Engineer: The target is a DUF3168 domain-containing protein: MTAEWEAFKARLGGHLVTANKVFPIVRKDGTGTVRTNYIVAKSAPPDRLDDGRAAGYQVPDSDKRFTFDVRIITTAADGLDIWMRAVFTQVLGHRLVVPGRRCTPIELVQNVEEGDGYDRAADLYYRDLSFRFWSRRGETP

The starting antibody Fv, with its heavy (HC) and light (LC) chains each numbered sequentially, is: VH: QVQLQESGPGLVKPSQTLSLTCSFSGFSLSTEGVFVGWIRQPSGKGLEWLAYIDNEDDKIYNPSLKSRLTISKDTSKNQVSLKITSVTAADTAVYFCARVYVDYIDYWGQGTLVTVSS VL: DIQMTQSTSSLSASVGDRVTITCRASQRIYRHLAWYQQKPGKAVKLLIYYSSKLESGVPSRFSGSGSGTDYTLTISSLQQEDFATYFCQQYYNIPLTFGQGTKLEIK

Predicted structure:
Amino acid sequence: MTAEWEAFKARLGGHLVTANKVFPIVRKDGTGTVRTNYIVAKSAPPDRLDDGRAAGYQVPDSDKRFTFDVRIITTAADGLDIWMRAVFTQVLGHRLVVPGRRCTPIELVQNVEEGDGYDRAADLYYRDLSFRFWSRRGETP
Amino acid sequence: QVQLQESGPGLVKPSQTLSLTCSFSGFSLSTEGVFVGWIRQPSGKGLEWLAYIDNEDDKIYNPSLKSRLTISKDTSKNQVSLKITSVTAADTAVYFCARVYVDYIDYWGQGTLVTVSS
Amino acid sequence: DIQMTQSTSSLSASVGDRVTITCRASQRIYRHLAWYQQKPGKAVKLLIYYSSKLESGVPSRFSGSGSGTDYTLTISSLQQEDFATYFCQQYYNIPLTFGQGTKLEIK
């Protein structure tokens, strides 16, 4: 896992609403999908960029772009906006503090209409969000 | 109209358990994004949050005090309770009940003084 | 944990004065800061959230500003009922932490 992911995960779970509720996969128990409010988000490597910056793994000080996907899961539809407010408070517009790196403000990847849905079988609502930022050599200002 | 009111013992002896109850009206703890919790203020000192509880019975404790704290709720009575075990003089404070809607505290109770003394 | 510091514990002022109370965070909190008013025997009252947004029912003489680590509460023309203790509080990260308070007293 990258230091950028660890910093992002720590931010994401730093709110009263989100504390202890960030999981890498959908929650299940012996009866199926757990019906509760929570977030699914997991580690991702730096983006594979068409300009050849995939070699950034081999160049430790290289610029890296990260995109982290976040799924908000709630038991009621009106919970989606409440949880999105908490997530935005923690990450949107913020610069992650990562030693040796200068991180840009976290941005929401535009395309929000594709992110909402309802899982009929689990009776759960969800909203998919993607967040993006650059990590460059230096220290966050 | 949102109101919160604390009740507590006033005086507690060292090593005993301090029990507090918050009774509230004008809202329900069953509402998404609502937390009710406890903050204390020792005389002439700053405010220290203790614990919060939400509609799903999820509990957030101040890590420095977690081993001594228990928060619970009774949604049908609109009550939230806090217990602090093994109290000492350092636990003497005014204890406030507070409501958070999502982010910040929007309503406080008037506070109740608890003194820990022999 | 994020420490909140109000360097002034007490201020003396007269009715009609313009008063500024400061609050400093130990790290950037991205304007996730609230201001509260505390009077003896009364429930604490929320004044300002998100650094500068006025809570419903709060008089417009109250205003807030700041970004990064430095935040201020301003009362533009002090009224008799404004003599109280004022606290800042950050809600950028748990645990939620408070400034020590600034007591505003009649001169």

Analyst: All structures and outcomes here are computed rather than measured, with each edit's effect inferred from a predicted interface.

Engineer: The first design makes HC K59E in CDR-H2, where the lysine has no consistent contact with the target. Would that be a step backward?

Analyst: No, a predicted step forward, and it becomes the working design. The glutamate has no consistent contact in this model either, so contacts don't explain the gain. A more negative loop may suit the target's K21, which neighboring HC acids engage.

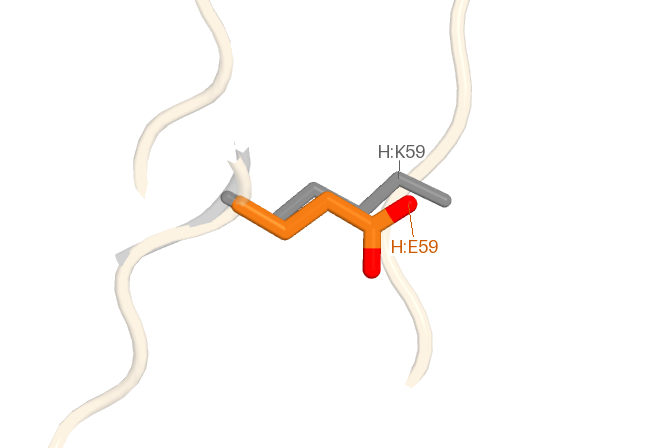
HC K59E is shown with the old side chain gray and the new one orange, while target residues, blue in close-ups, are too distant to be drawn. In every panel, a dashed line is a polar contact in that particular model; the text goes by what most predictions agree on, which may be fewer bonds.

Engineer: LC N93, in CDR-L3, hydrogen bonds to target R11 and Q90 and rests against G14. Classify the effect of LC N93R on binding as increased, decreased or unchanged.

Analyst: Increased, in the prediction, so the edit is kept. Arginine retains the bond to target Q90, adds one to the A10 backbone and lies along R11. Its reach seems to outweigh both the closeness of two positive charges and some losses elsewhere, including the bond from LC Y30 to the target's R95 backbone.

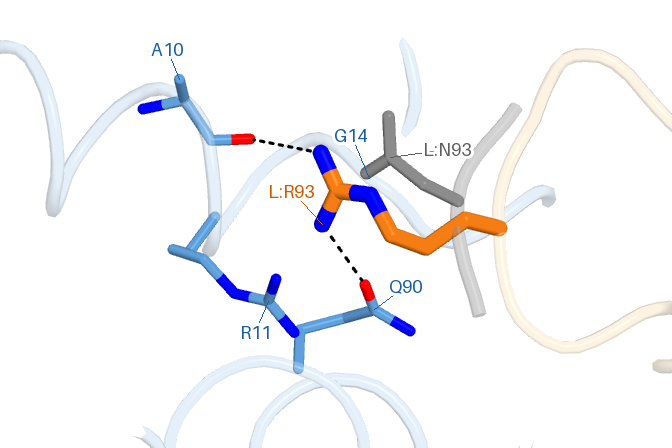
LC N93R is shown with target A10, R11, G14 and Q90.

Engineer: In CDR-H1, HC E32 hydrogen bonds to target N37 and W83. Does HC E32T weaken or strengthen the grip?

Analyst: It strengthens the modelled grip and joins the working design. Threonine only grazes target N37, T75 and W83, but HC E56 gains a hydrogen bond to N37. A compact, neutral residue may fit this spot better and leave N37 free for that partner.

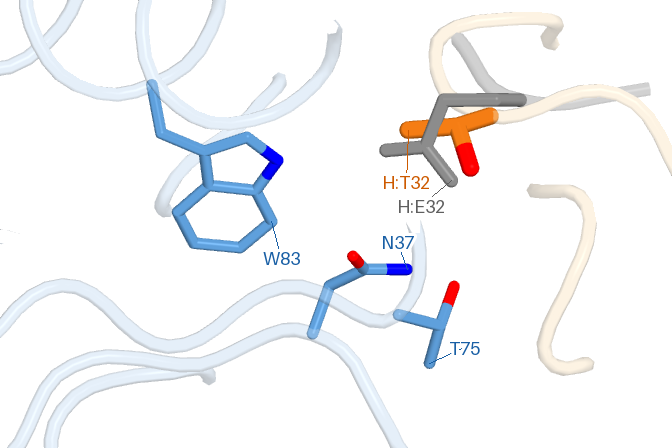
HC E32T is shown with target N37, T75 and W83.

Engineer: HC T32S takes the methyl group off that lightly touching threonine. Would it be a step backward?

Analyst: Yes, predicted binding worsens, so threonine stays. Serine hydrogen bonds to target N37, but HC E56 loses a bond to N37 and its salt bridge with K21. A backbone bond that HC E59 makes to target N20 in the working design also goes. Threonine's branched shape may help hold the neighboring loops in place.

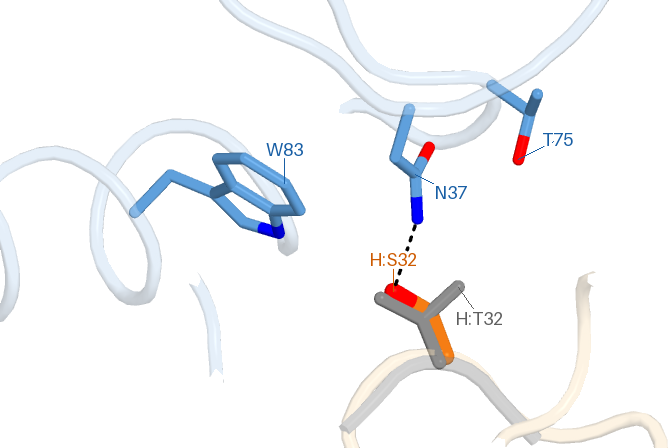
HC T32S is shown beside target N37, T75 and W83.

Engineer: HC F35, in CDR-H1, sits against target L16 and V17. With HC F35I, is binding increased, decreased or unchanged?

Analyst: Greatly decreased, by the prediction, and phenylalanine stays. Isoleucine still meets target L16 but no longer reaches V17, and LC R93 stops packing against target R11. Being hydrophobic is apparently not enough: the broad ring probably fills space that a smaller, branched side chain cannot.

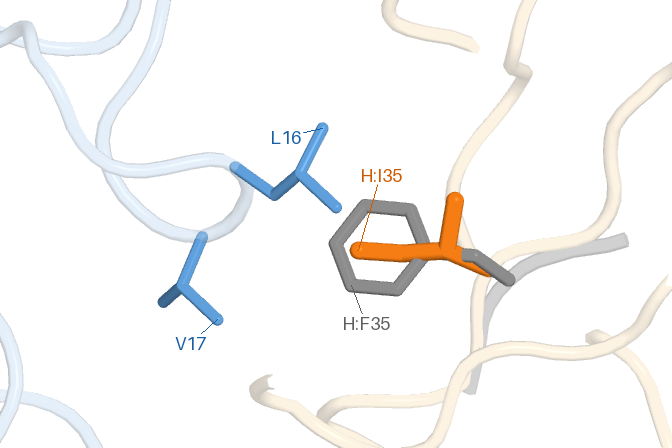
HC F35I is shown with target L16 and V17.

Engineer: The next design combines HC D58E in CDR-H2 with HC V102Y and D103L in CDR-H3. D58 leans on target K21, V102 contacts target V17 and I82, and D103 hydrogen bonds to target H15. Does the set weaken or strengthen the grip?

Analyst: It sharply weakens the predicted grip, and none of it is kept. The binder cannot be placed reliably, so there are no new contacts to interpret. Tyrosine could crowd the hydrophobic patch, and leucine's side chain cannot hydrogen bond to target H15, but no single edit can be blamed.

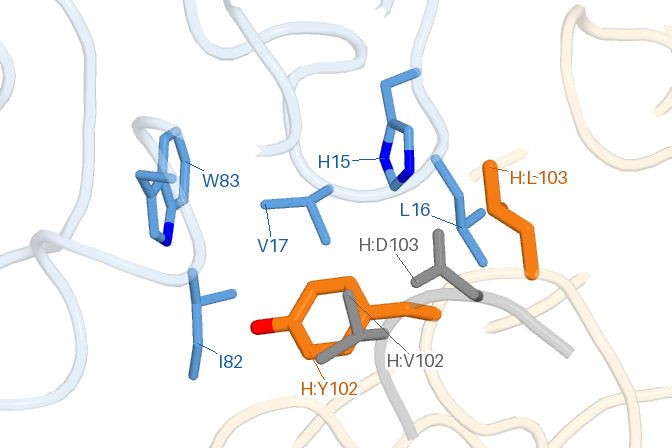
HC V102Y and D103L are overlaid on the earlier design's pose, with target H15, L16, V17, I82 and W83.

Engineer: LC I94, in CDR-L3, makes a backbone-to-backbone hydrogen bond with target G14 and nestles against G14 and L16. Would LC I94V be a step backward?

Analyst: No, the prediction is more like standing still, and the working design keeps isoleucine. Valine makes the same contacts, although HC E59 loses its backbone bond to target N20. The extra carbon seems dispensable where much of the interaction runs through the backbone.

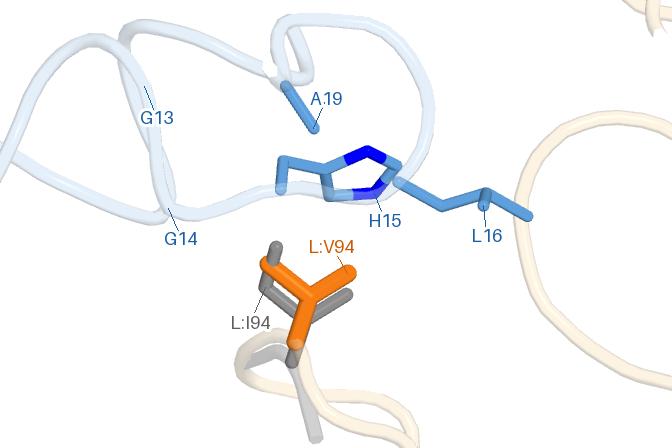
LC I94V is shown with target G13, G14, H15, L16 and A19.

Engineer: Now LC I94V comes with HC G33L in CDR-H1 and LC R31N in CDR-L1. The isoleucine touches target G14 and L16, while neither the glycine nor the arginine has a lasting target contact. How would you classify the effect on binding?

Analyst: As a predicted increase, and all three edits enter the working design. HC L33 settles against target V17, I82 and W83, LC N31 has no regular partner, and LC V94 preserves the old contacts. The leucine's hydrophobic packing is a plausible cause, since LC I94V alone changes little, but it is not separated from LC R31N.

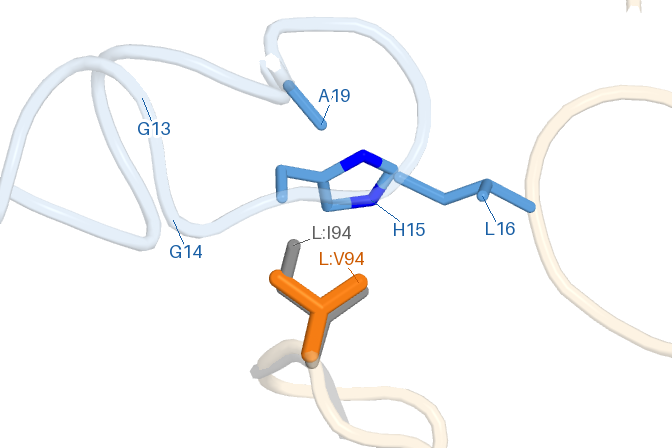
LC I94V, one of this design's edits, is shown with target G13, G14, H15, L16 and A19.

Engineer: LC R93 bonds to target Q90 and the A10 backbone, and lies against G14 and the like-charged R11. Does LC R93V loosen or tighten the grip?

Analyst: It is predicted to loosen it, so arginine stays. Valine keeps only the contact with target G14. Relieving the charge repulsion apparently does not repay the lost bonds and packing, even with LC Y30 and Y92 gaining contacts to target H94.

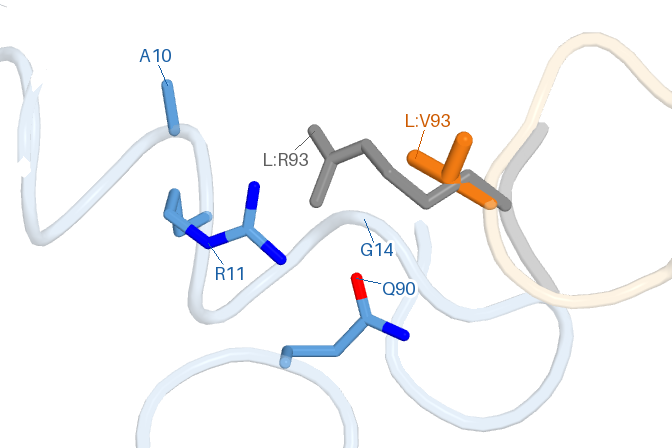
LC R93V is shown with target A10, R11, G14 and Q90.

Engineer: HC Y101, in CDR-H3, just brushes target I82. Would HC Y101D set the binder back?

Analyst: Yes, computed binding worsens, and the edit is dropped. Aspartate finds no stable partner on the target, and so small a contact change explains little. The ring may support the loop's shape, or a charge may be unwelcome near the hydrophobic I82.

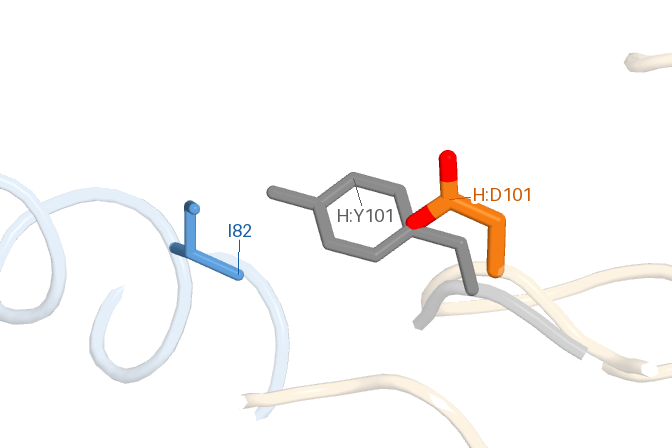
HC Y101D is shown with target I82.

Engineer: Another design joins HC Y101W to LC Y91L and R93Q in CDR-L3. HC Y101 skims target I82, LC Y91 skims target H15, and LC R93 contacts target A10, R11, G14 and Q90. Is binding increased, decreased or unchanged?

Analyst: Predicted binding is greatly decreased, and the working design stands. No trustworthy arrangement of the complex emerges. Losing the arginine may contribute, and the tyrosines may support their loops, but these effects cannot be told apart.

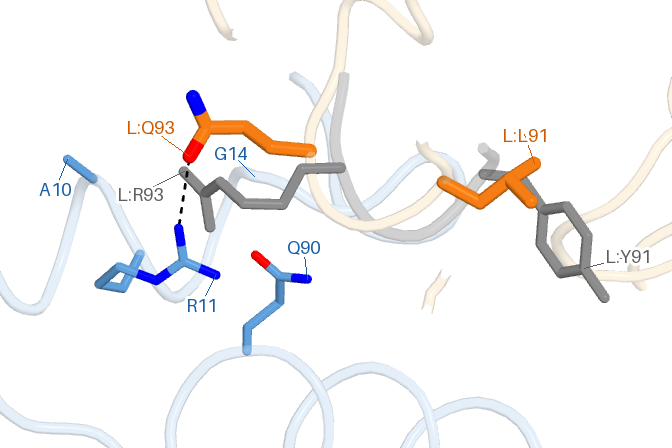
LC R93Q and Y91L are shown with target A10, R11, G14 and Q90.

Engineer: LC R93D reverses the charge beside target R11, replacing the arginine that bonds to A10 and Q90. Does it weaken or strengthen the grip?

Analyst: It weakens the expected grip severely and is not kept. Pairing an acid with target R11 sounds attractive, but the model gives no dependable placement for this binder. Aspartate is short and cannot donate a side-chain hydrogen bond to a backbone carbonyl, so it probably cannot bridge A10 and Q90.

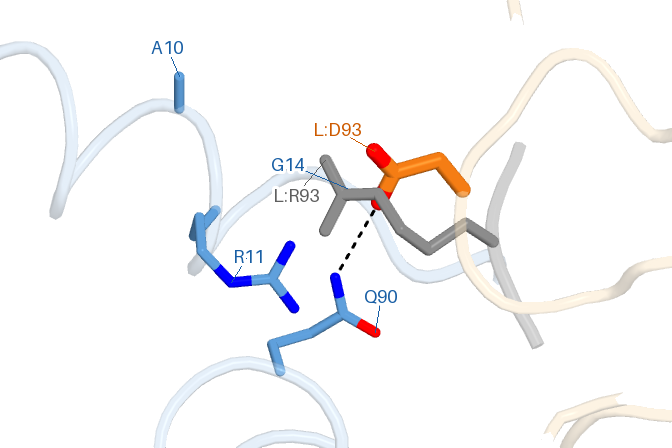
LC R93D is shown beside target A10, R11, G14 and Q90.

Engineer: HC V102, in CDR-H3, presses against target I82. Would HC V102I be a step backward?

Analyst: No, closer to standing still in the prediction, so valine remains. Isoleucine touches the same target residue, and its added carbon appears to fit without finding anything new.

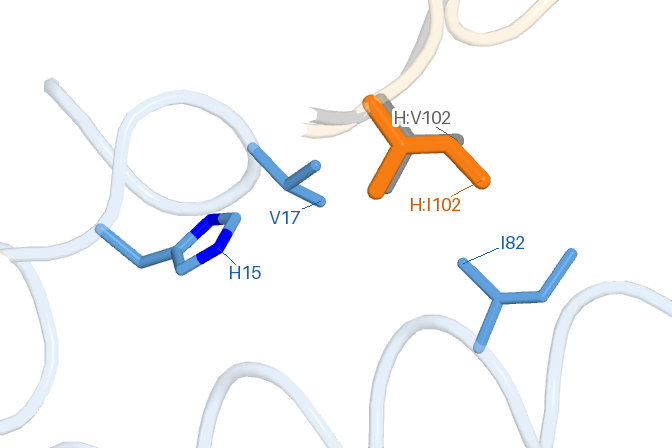
HC V102I is shown with target H15, V17 and I82.

Engineer: HC E56, in CDR-H2, forms a salt bridge with target K21, touches T36, and hydrogen bonds to N37's backbone and side chain. Classify the effect of HC E56Q.

Analyst: Predicted binding is essentially unchanged, and glutamate stays. Glutamine keeps the hydrogen bonds and rests against target T36 and N37. The salt bridge goes, but HC D58 forms one with K21 while giving up its bond to target N20. The neighboring acid seems able to cover for the missing charge.

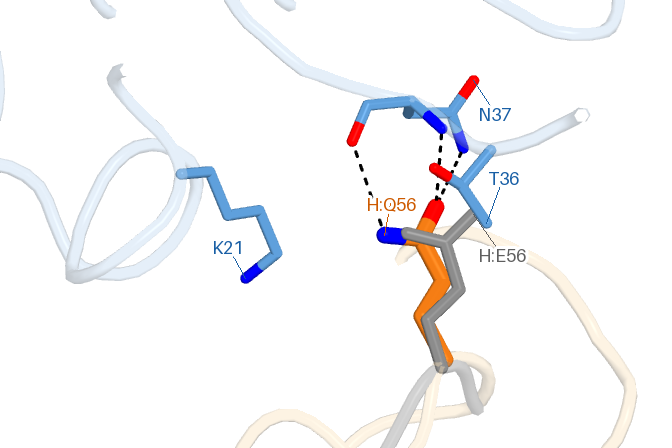
HC E56Q is shown with target K21, T36 and N37.

Engineer: Consider HC T32I, L33G and D58N together. In the working design, T32 hydrogen bonds to target N37, L33 covers target V17, I82 and W83, and D58 bonds to target N20 and touches N20 and K21. Is the grip weaker or stronger?

Analyst: Neither, the modelled grip is about the same, and the edits are not adopted. HC G33 loses the leucine's contacts, while HC I32 meets target N37 and G79. HC N58 bonds to target N20 and the A19 backbone and still touches K21. These gains may offset the loss, or the leucine may matter less than its contacts suggest.

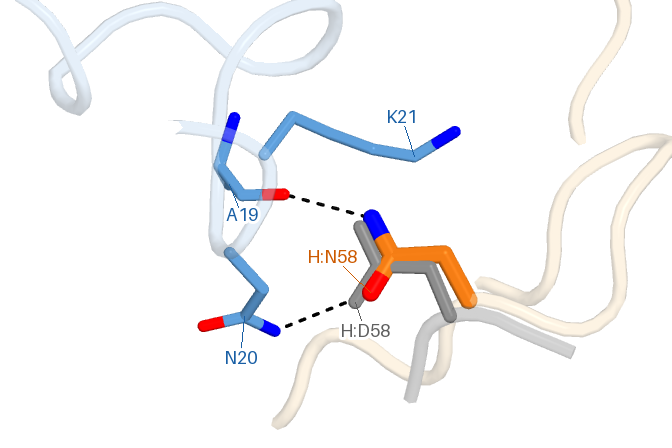
HC D58N is shown with target A19, N20 and K21.

Engineer: Next come HC F35I, D54Q and E59Q. F35 rests on target L16, D54 in CDR-H2 forms a salt bridge with target K21, and E59's backbone bonds to target N20. Would this be a step backward?

Analyst: Yes, a large one in predicted binding, so the working design stands. HC I35 still touches L16, HC Q54 has a hydrogen bond to K21 in place of the salt bridge, and HC Q59 hardly reaches N20. HC L33 also loses contact with target V17. Since HC F35I alone is very damaging in an earlier design, it could account for this, leaving the cost of the other edits unknown.

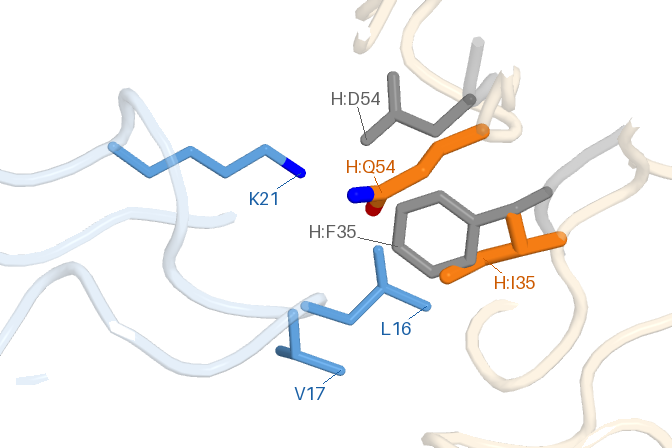
HC D54Q and F35I are shown with target L16, V17 and K21.

Engineer: LC R93Y puts an aromatic ring where arginine links target A10 and Q90 and lies against R11 and G14. Is binding increased, decreased or unchanged?

Analyst: Decreased, according to the prediction, and arginine is retained. Tyrosine keeps the bond to the target's A10 backbone and the packing against R11 and G14, but lacks the bond to Q90. LC Y92 also loses its bond to the target's T89 backbone. Reaching A10 and Q90 at once may be what sets arginine apart.

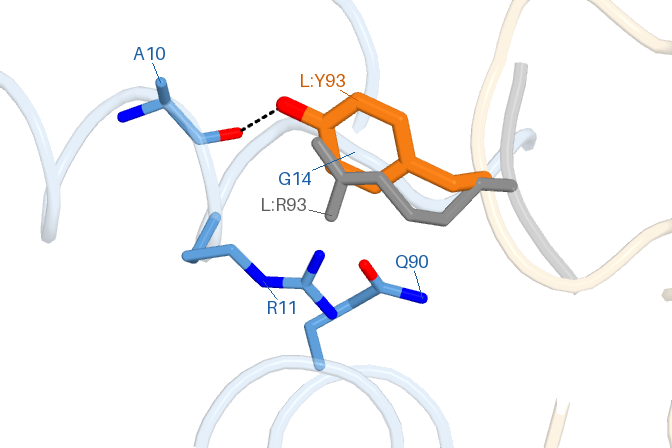
LC R93Y is shown with target A10, R11, G14 and Q90.

Engineer: Which design comes out best overall?

Analyst: The one carrying HC E32T, G33L and K59E with LC R31N, N93R and I94V. It is predicted to bind far better than the start, with a confidently modelled interface. Its sequence is: VH: QVQLQESGPGLVKPSQTLSLTCSFSGFSLSTTLVFVGWIRQPSGKGLEWLAYIDNEDDEIYNPSLKSRLTISKDTSKNQVSLKITSVTAADTAVYFCARVYVDYIDYWGQGTLVTVSS VL: DIQMTQSTSSLSASVGDRVTITCRASQRIYNHLAWYQQKPGKAVKLLIYYSSKLESGVPSRFSGSGSGTDYTLTISSLQQEDFATYFCQQYYRVPLTFGQGTKLEIK

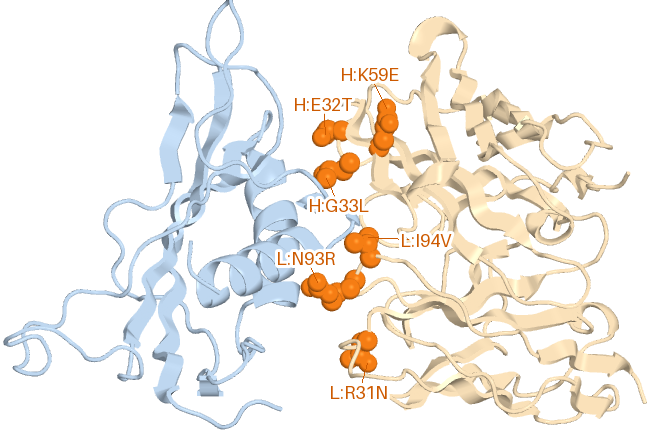
The whole final complex is shown with the target pale blue, the binder pale orange and the side chains that differ from the start as orange spheres.

Engineer: What does this target want from a binder?

Analyst: The predictions favor a hydrophobic center with polar edges. Target L16 is surrounded by HC F35, Y52, I60 and V100 and LC V94, with the ring at HC 35 strongly preferred over isoleucine. HC L33 covers target V17, I82 and W83, though its own contribution is unresolved. Valine or isoleucine serves at both HC 102 and LC 94.

Around target N20 and K21, they favor an acidic CDR-H2, with HC D54, E56, D58 and E59, although glutamine is tolerated at 56. Near target N37, threonine at HC 32 does better than glutamate or serine. At the other edge, LC Y92 bonds to target R11, T89 and Q90, and LC 93 does best with arginine, a long hydrogen bond donor that spans target A10 and Q90.

The predictions argue against shrinking HC F35, replacing LC R93 merely because a like charge is near, or putting aspartate at LC 93 or HC 101. They also suggest caution in changing several CDR-H3 or CDR-L3 residues together, including HC D103, which bonds to target H15.